# A helical minibinder against a DUF3168 domain-containing protein

## The starting interface

The starting design is a 79-residue helical minibinder that sits across the strands and neighbouring loops of its target, a DUF3168 domain-containing protein. All structures here are computed models, so every effect on binding is a prediction rather than a measurement.

Target sequence, possibly one domain of the protein: MIDILNIIYTTLSKNDIIHTTCEERIKYYDFPSTGNSNKTFLLIIPLDVPVPTNFSSNEAMWEDFLVQIDVQSDDRLTVKQIQEEVRKEMKQIGFGQLAGGLDEYFPETGRFVDARKYSGLPYKLYQ

Starting binder: GKITKKEIRKRAQRVLKYFKINGYLGYQLALALQKKIKENFEDEKLKKEILKVYYKAEKANYYEFTVYVANSILEILDR

This is the structural model for those sequences.
């Protein structure tokens, strides 16, 4: 069984810049209440539950694995630096960036948020 | 600074907008709005009514919490 989320997590965690900046604050789905959300953090968010879109009685079609990577920080340039490192690492493991992200400052929280979407084919990671 | 009824409505709409992009982001905005209302909204009667919405939803998961409080605030303000 291929754990795609763990592959992404491990790959991003090994990057020196991501690790130095985010430390242990690389999480799935949401940021836990026990963590320090005032610091820079990164979320790995799967976007779709795989559903076969081309049914046949003998096989299901594989779909791209879709994931969103959110980076949130008090510092705009930190968010950009991390997301550029993420893009490089994701490309190395076969994930390409998609259009339709988020790049905004939220006065409500005082945080910069950069959310980018990626697509990759899981079976290619092990072939 | 002070927050107006109009600004509360705008922020509740932003909660729903960004919830569609990222549920956690929507949740963060809903909590920031709760804090701003608690600390800076001067209409005490309306403030109490809005904050009861948050209290009523406190045991829901954060997706249900976020949607419920934002929609309830908008409903209250649109009366």
């Amino acid at each position: 069984m291929i754990d795609i989320l763990n592959i992404i997590y491990t790959t991003l965690s090994k990057n020196d810049i991501i690790h130095t900046t985010c430390e242990e604050r690389i999480k799935y789905y949401d940021f836990p209440s026990t963590g320090n959300s005032n610091k820079t953090f990164l979320l790995i968010i799967p976007l779709d539950v795989p559903v076969p879109t081309n049914f046949s009685s003998n096989e299901a079609m594989w779909e791209d694995f879709l994931v969103q990577i959110d980076v949130q920080s008090d510092d705009r340039l930190t968010v950009k630096q991390i997301q550029e490192e993420v893009r490089k690492e994701m490309k190395q493991i076969g994930f390409g960036q998609l259009a339709g992200g988020l790049d905004e400052y939220f006065p409500e929280t005082g945080r910069f948020v950069d959310a980018r979407k990626y697509s990759g084919l899981p079976y290619k990671l092990y072939q | 600074g002070k927050i107006t009824k109009k600004e509360i409505r705008k922020r509740a709409q932003r909660v729903l907008k960004y919830f569609k992009i990222n549920g956690y982001l929507g949740y963060q905005l809903a909590l920031a709005l709760q804090k701003k209302i608690k600390e800076n909204f001067e209409d005490e009667k309306l403030k109490k009514e809005i904050l009861k919405v948050y209290y009523k939803a406190e045991k829901a998961n954060y997706y249900e919490f976020t949607v419920y409080v934002a929609n309830s605030i908008l409903e209250i303000l649109d009366r």

On binder helix 1, R11 and R14 reach target E108, while Y18 and I21 meet the strand carrying target L102. In the following loop, N22 hydrogen-bonds to target D70. Helix 2 sets Y24 against a patch around target F31 and F41, Q28 against target Q72, and L25, L29 and A32 along target F106 and E108. From helix 4, Y62 meets target D30.

Each step makes one or more swaps in the incumbent, the best binder so far.

## Helices 1 and 2 across the target's strands and loops

Step 1 makes the swap A32E, at an alanine that rests against target E108. Predicted affinity decreases. The glutamate still touches E108, but binder R11 loses its contact there. Putting two negative charges together is the likely cost.

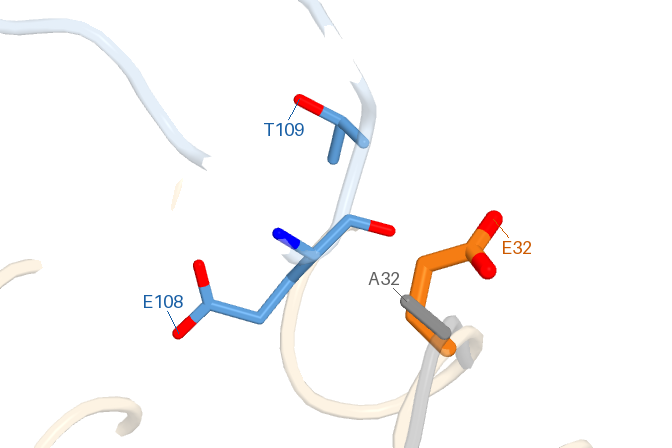
A32E near target E108 and T109, with the old side chain gray, the new one orange and target residues blue. In every panel, a dashed line is a polar contact in that particular model; the description keeps to bonds found in a majority of the models.

Step 2 combines Y24F and Q28Y. Binder Y24 lies against target D30, F31, F41 and L43 and hydrogen-bonds to the F31 backbone, while Q28 hydrogen-bonds to target Q72. The pair scores far below the incumbent. The binder cannot be placed reliably, and this step alone cannot separate the missing hydroxyl at 24 from the added bulk at 28.

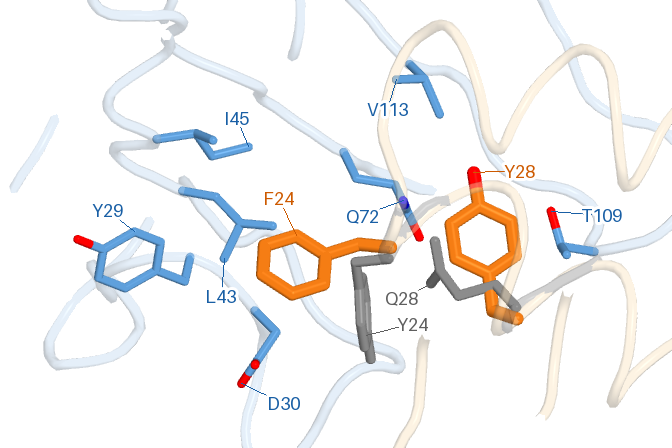
Y24F and Q28Y laid onto the incumbent's pose, near target D30, L43 and Q72.

Step 3 tries Y18Q. The tyrosine covers target L102, E104 and F106 and hydrogen-bonds to E104. The swap is predicted to impair binding severely, and no dependable pose emerges. Glutamine can form hydrogen bonds but probably cannot replace the ring's broad nonpolar surface.

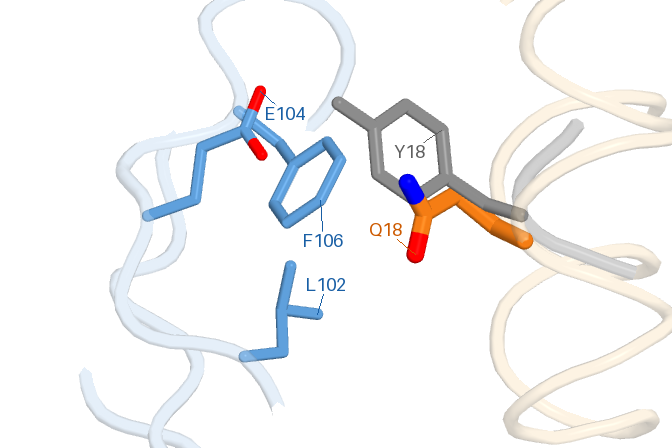
Y18Q beside target L102, E104 and F106.

In step 4, R14Y replaces an arginine that forms a salt bridge with target E108. The variant scores below the incumbent. The tyrosine makes no lasting contact with the target, suggesting that a useful charge pair is lost with nothing in return.

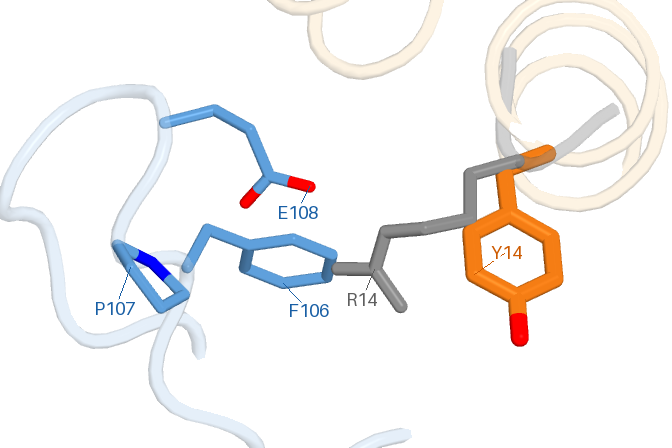
R14Y near target F106, P107 and E108.

## Binder position 28 and helix 4

Step 5, Q28L, changes the glutamine that hydrogen-bonds to target Q72. Predicted affinity decreases sharply, and the binder's placement becomes uncertain. Leucine is roughly as large as glutamine but has no polar group, so filling the space is apparently not enough.

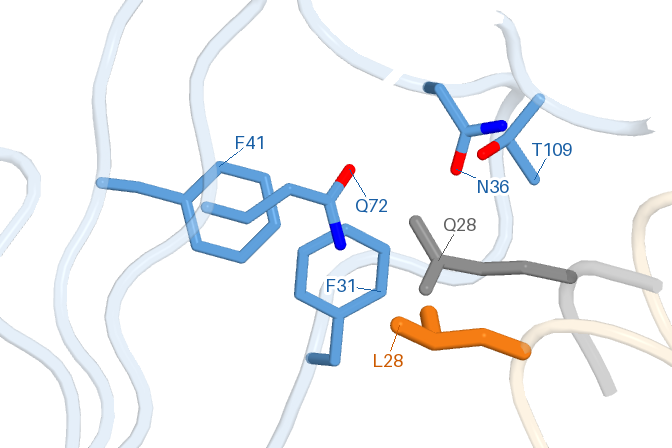
Q28L with target F31, F41 and Q72.

Step 6 pairs Q28K with Y62R, changing the hydrogen-bond partners of target Q72 and D30, respectively. Together they are predicted to diminish binding greatly. There is no trustworthy pose to inspect, and the loss cannot be assigned to either new positive charge.

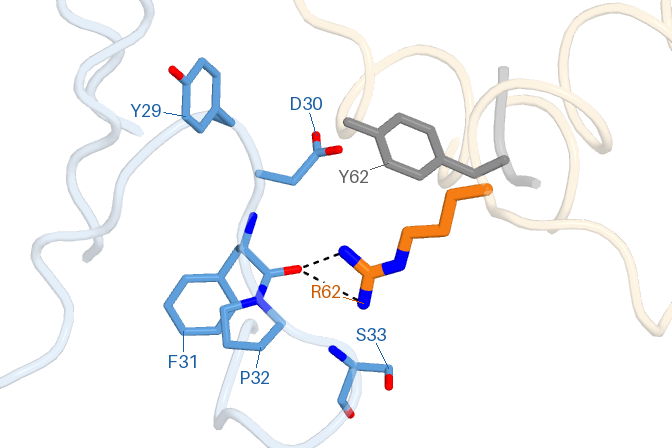
Y62R beside target D30, F31 and S33.

Step 7 makes Q28S alone, at the contact with target Q72. It scores far below the incumbent, with no well-defined complex. Serine is polar but may be too short to span the gap that glutamine bridges.

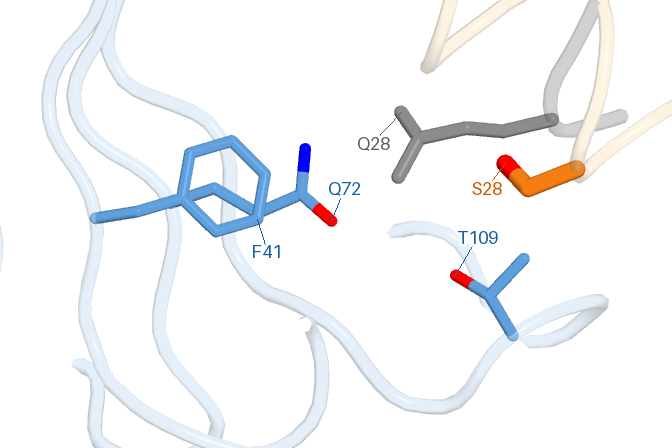
Q28S with target F41, Q72 and T109.

Step 8 joins Q28E, opposite target Q72, with V67E, at a helix 4 valine that has no regular target contact. A large decrease in predicted affinity follows, and the pose is unresolved. The new charges could disturb the Q72 contact, the binder's own packing or both.

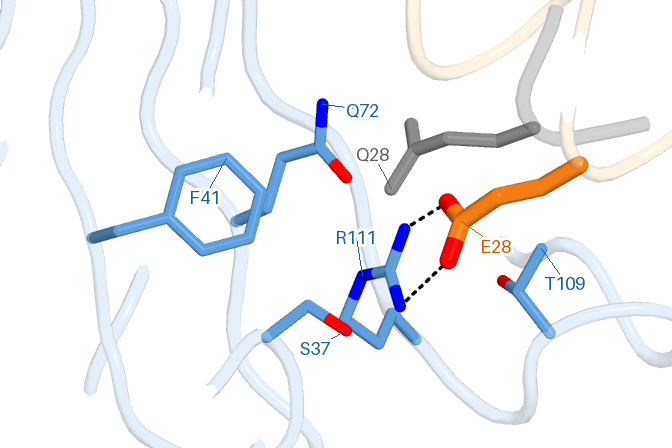
Q28E near target F41, Q72 and R111.

## The binder loop and helix 2

Step 9 introduces N22V, at the loop asparagine that hydrogen-bonds to target D70. The swap is predicted to boost binding greatly, and the variant becomes the incumbent. Valine rests against D70 without a hydrogen bond. The original bond may have barely repaid the cost of shedding water, or valine may suit the loop's shape better; the contacts alone do not explain so large a gain.

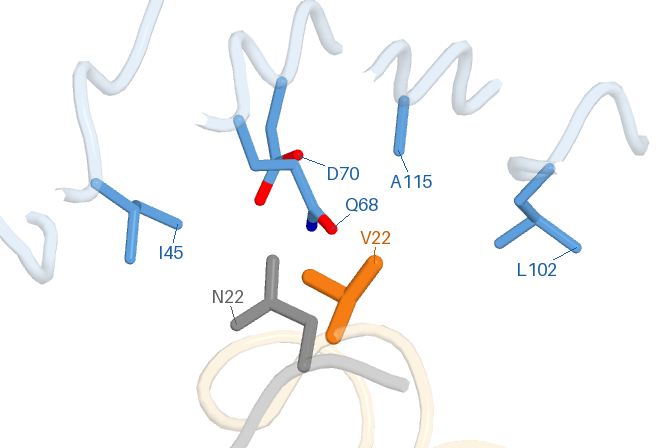
N22V among target Q68, D70, L102 and A115.

Step 10 adds Q28S and A32Y to the V22 incumbent, at residues touching target Q72 and E108, respectively. The result scores far below it and has no reliable bound arrangement. Q28S already carries a large penalty in the starting design, and tyrosine at 32 evidently does not rescue it.

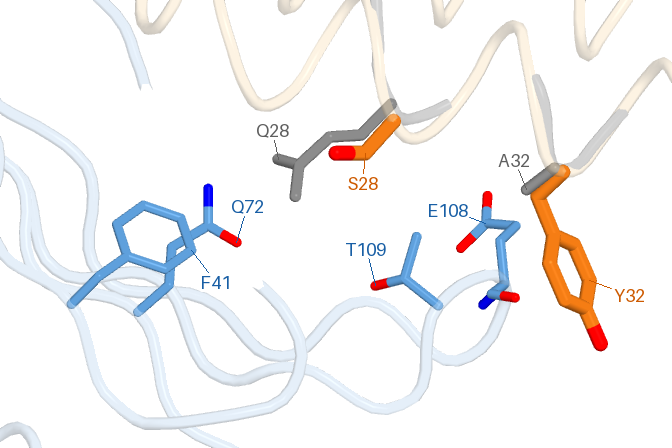
A32Y and Q28S with target F41, Q72, E108 and T109.

Step 11 combines Y24F with Y63D. In this incumbent, Y24 touches target D30, F31, F41 and L43 but no longer shows its backbone hydrogen bond, and Y63 has no persistent target contact. Predicted affinity increases, and both swaps are carried forward. F24 keeps the same neighbours, while D63 makes no stable contact. The hydroxyl at 24 looks dispensable on this largely nonpolar patch, though neither swap can take the credit alone. The result also points to Q28Y as the likelier problem in step 2.

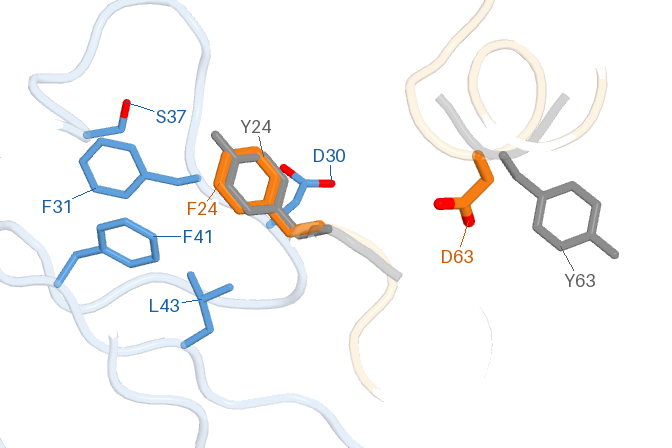
Y24F and Y63D with target D30, F31, F41 and L43.

Step 12 tests L29D, at a leucine lying against target F106 and E108. It is predicted to impair binding heavily, leaving the binder without a credible placement. Aspartate probably both removes nonpolar cover from F106 and repels E108.

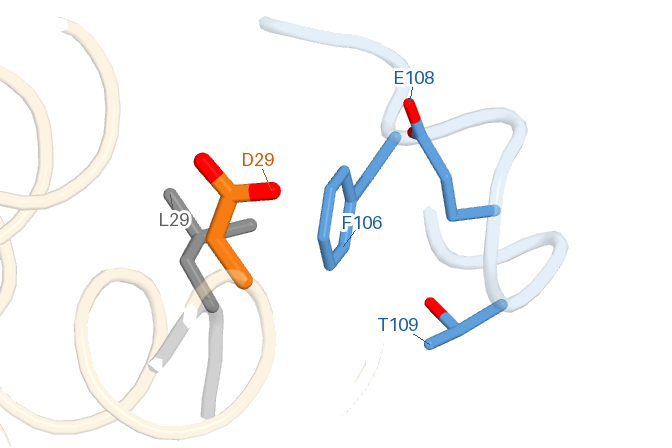
L29D near target F106, E108 and T109.

## Around target E104, D30 and Q72

Step 13 makes Y18F, where the tyrosine contacts target L102, E104 and F106 and hydrogen-bonds to E104. Predicted affinity is essentially unchanged, so the incumbent keeps Y18. Phenylalanine retains the packing without the hydrogen bond, and elsewhere binder D63 now sits near the like-charged target D30. Taken with Y18Q, this suggests that the ring matters more than its hydroxyl.

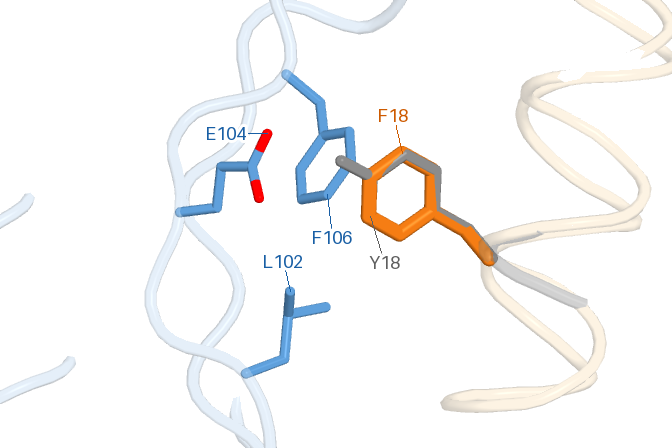
Y18F beside target L102, E104 and F106.

Step 14 tries Y62K. At this stage the tyrosine leans on target D30 and hydrogen-bonds to the backbone of target S33. The swap is predicted to improve binding and joins the incumbent. Lysine stays against D30 and forms a salt bridge with it, which likely outweighs the lost backbone bond.

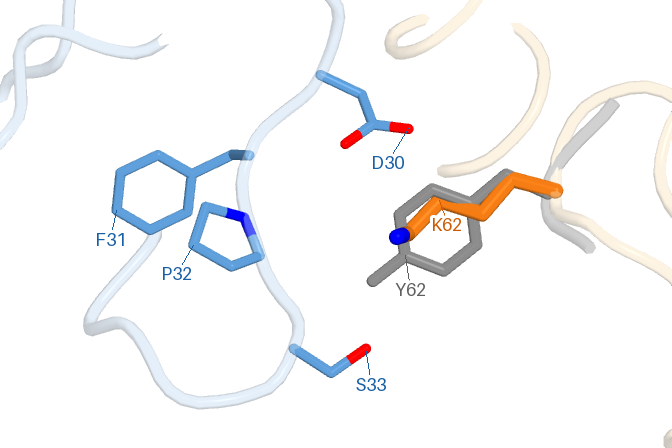
Y62K beside target D30, F31, P32 and S33.

Step 15 couples Q28E with A32G, at the contacts with target Q72 and E108, respectively. Predicted affinity decreases steeply, and the binding mode is unclear. Glycine may loosen helix 2 and glutamate may upset the Q72 contact, but their effects are not separated here.

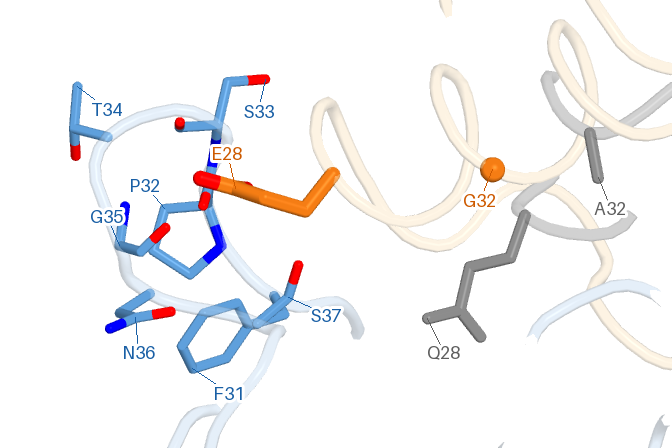
Q28E and A32G laid onto the incumbent's pose, with target residues F31 through S37.

In step 16, F24N replaces the ring lying against target D30, F31, F41 and L43. The variant scores far below the incumbent. Asparagine hydrogen-bonds to D30 and still touches L43, and binder K62 gains a hydrogen bond to the target F31 backbone. These polar gains apparently cannot make up for the lost aromatic packing against F31 and F41.

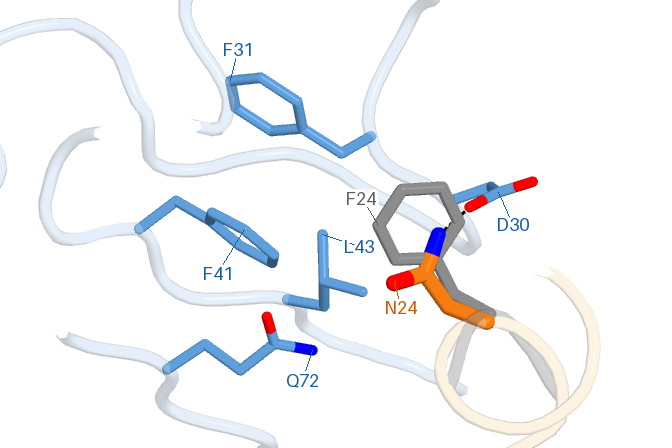
F24N among target D30, F31, F41 and L43.

Step 17 makes Q28E by itself, at the hydrogen bond to target Q72. It is predicted to diminish binding greatly, with no convincing pose. Glutamate has nearly glutamine's shape but adds a charge and lacks its hydrogen-bond donor, so the neutral amide seems to be what counts. This swap could suffice to explain the losses in steps 8 and 15, leaving V67E and A32G unjudged.

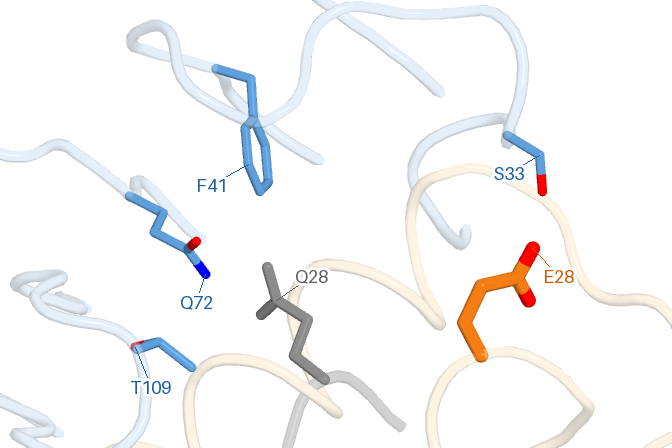
Q28E laid onto the incumbent's pose, near target F41, Q72 and T109.

## The whole interface

The best design carries N22V, Y24F, Y62K and Y63D. It scores far above the starting design, and its interface is modelled with confidence. Relative to the start, it also shows a hydrogen bond from the binder I21 backbone to target Q68 and contact between binder L25 and target V113.

Final binder: GKITKKEIRKRAQRVLKYFKIVGFLGYQLALALQKKIKENFEDEKLKKEILKVYYKAEKANKDEFTVYVANSILEILDR

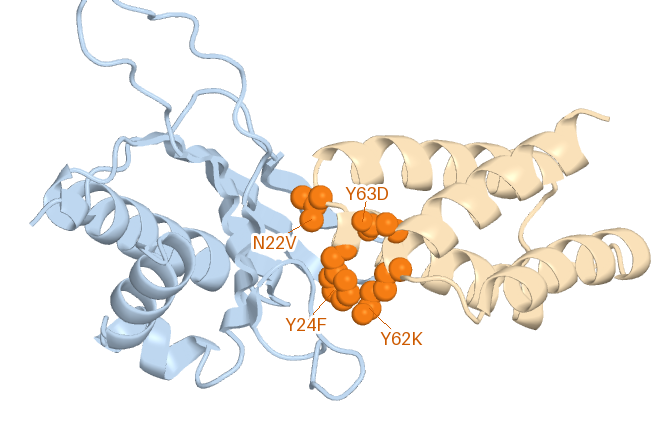
The final complex, with the target pale blue, the binder pale orange and side chains that differ from the start as orange spheres.

The predictions favor a binder with aromatic anchors and a specific polar contact. Position 18 takes tyrosine or phenylalanine over target L102, E104 and F106, and position 24 needs a ring against target F31, F41 and L43. Position 28 is best left as glutamine facing target Q72, since nonpolar, shorter and acidic replacements each cause a large predicted loss on their own.

Around these, the models favor valine at binder position 22 against target D70, leucine at 29 against target F106, and alanine over glutamate at 32. The target's acidic loops suit positive partners, with binder R14 at target E108 and binder K62 at target D30. The swaps to avoid are those that trade an anchoring ring for a polar amide or put an acid next to target E108.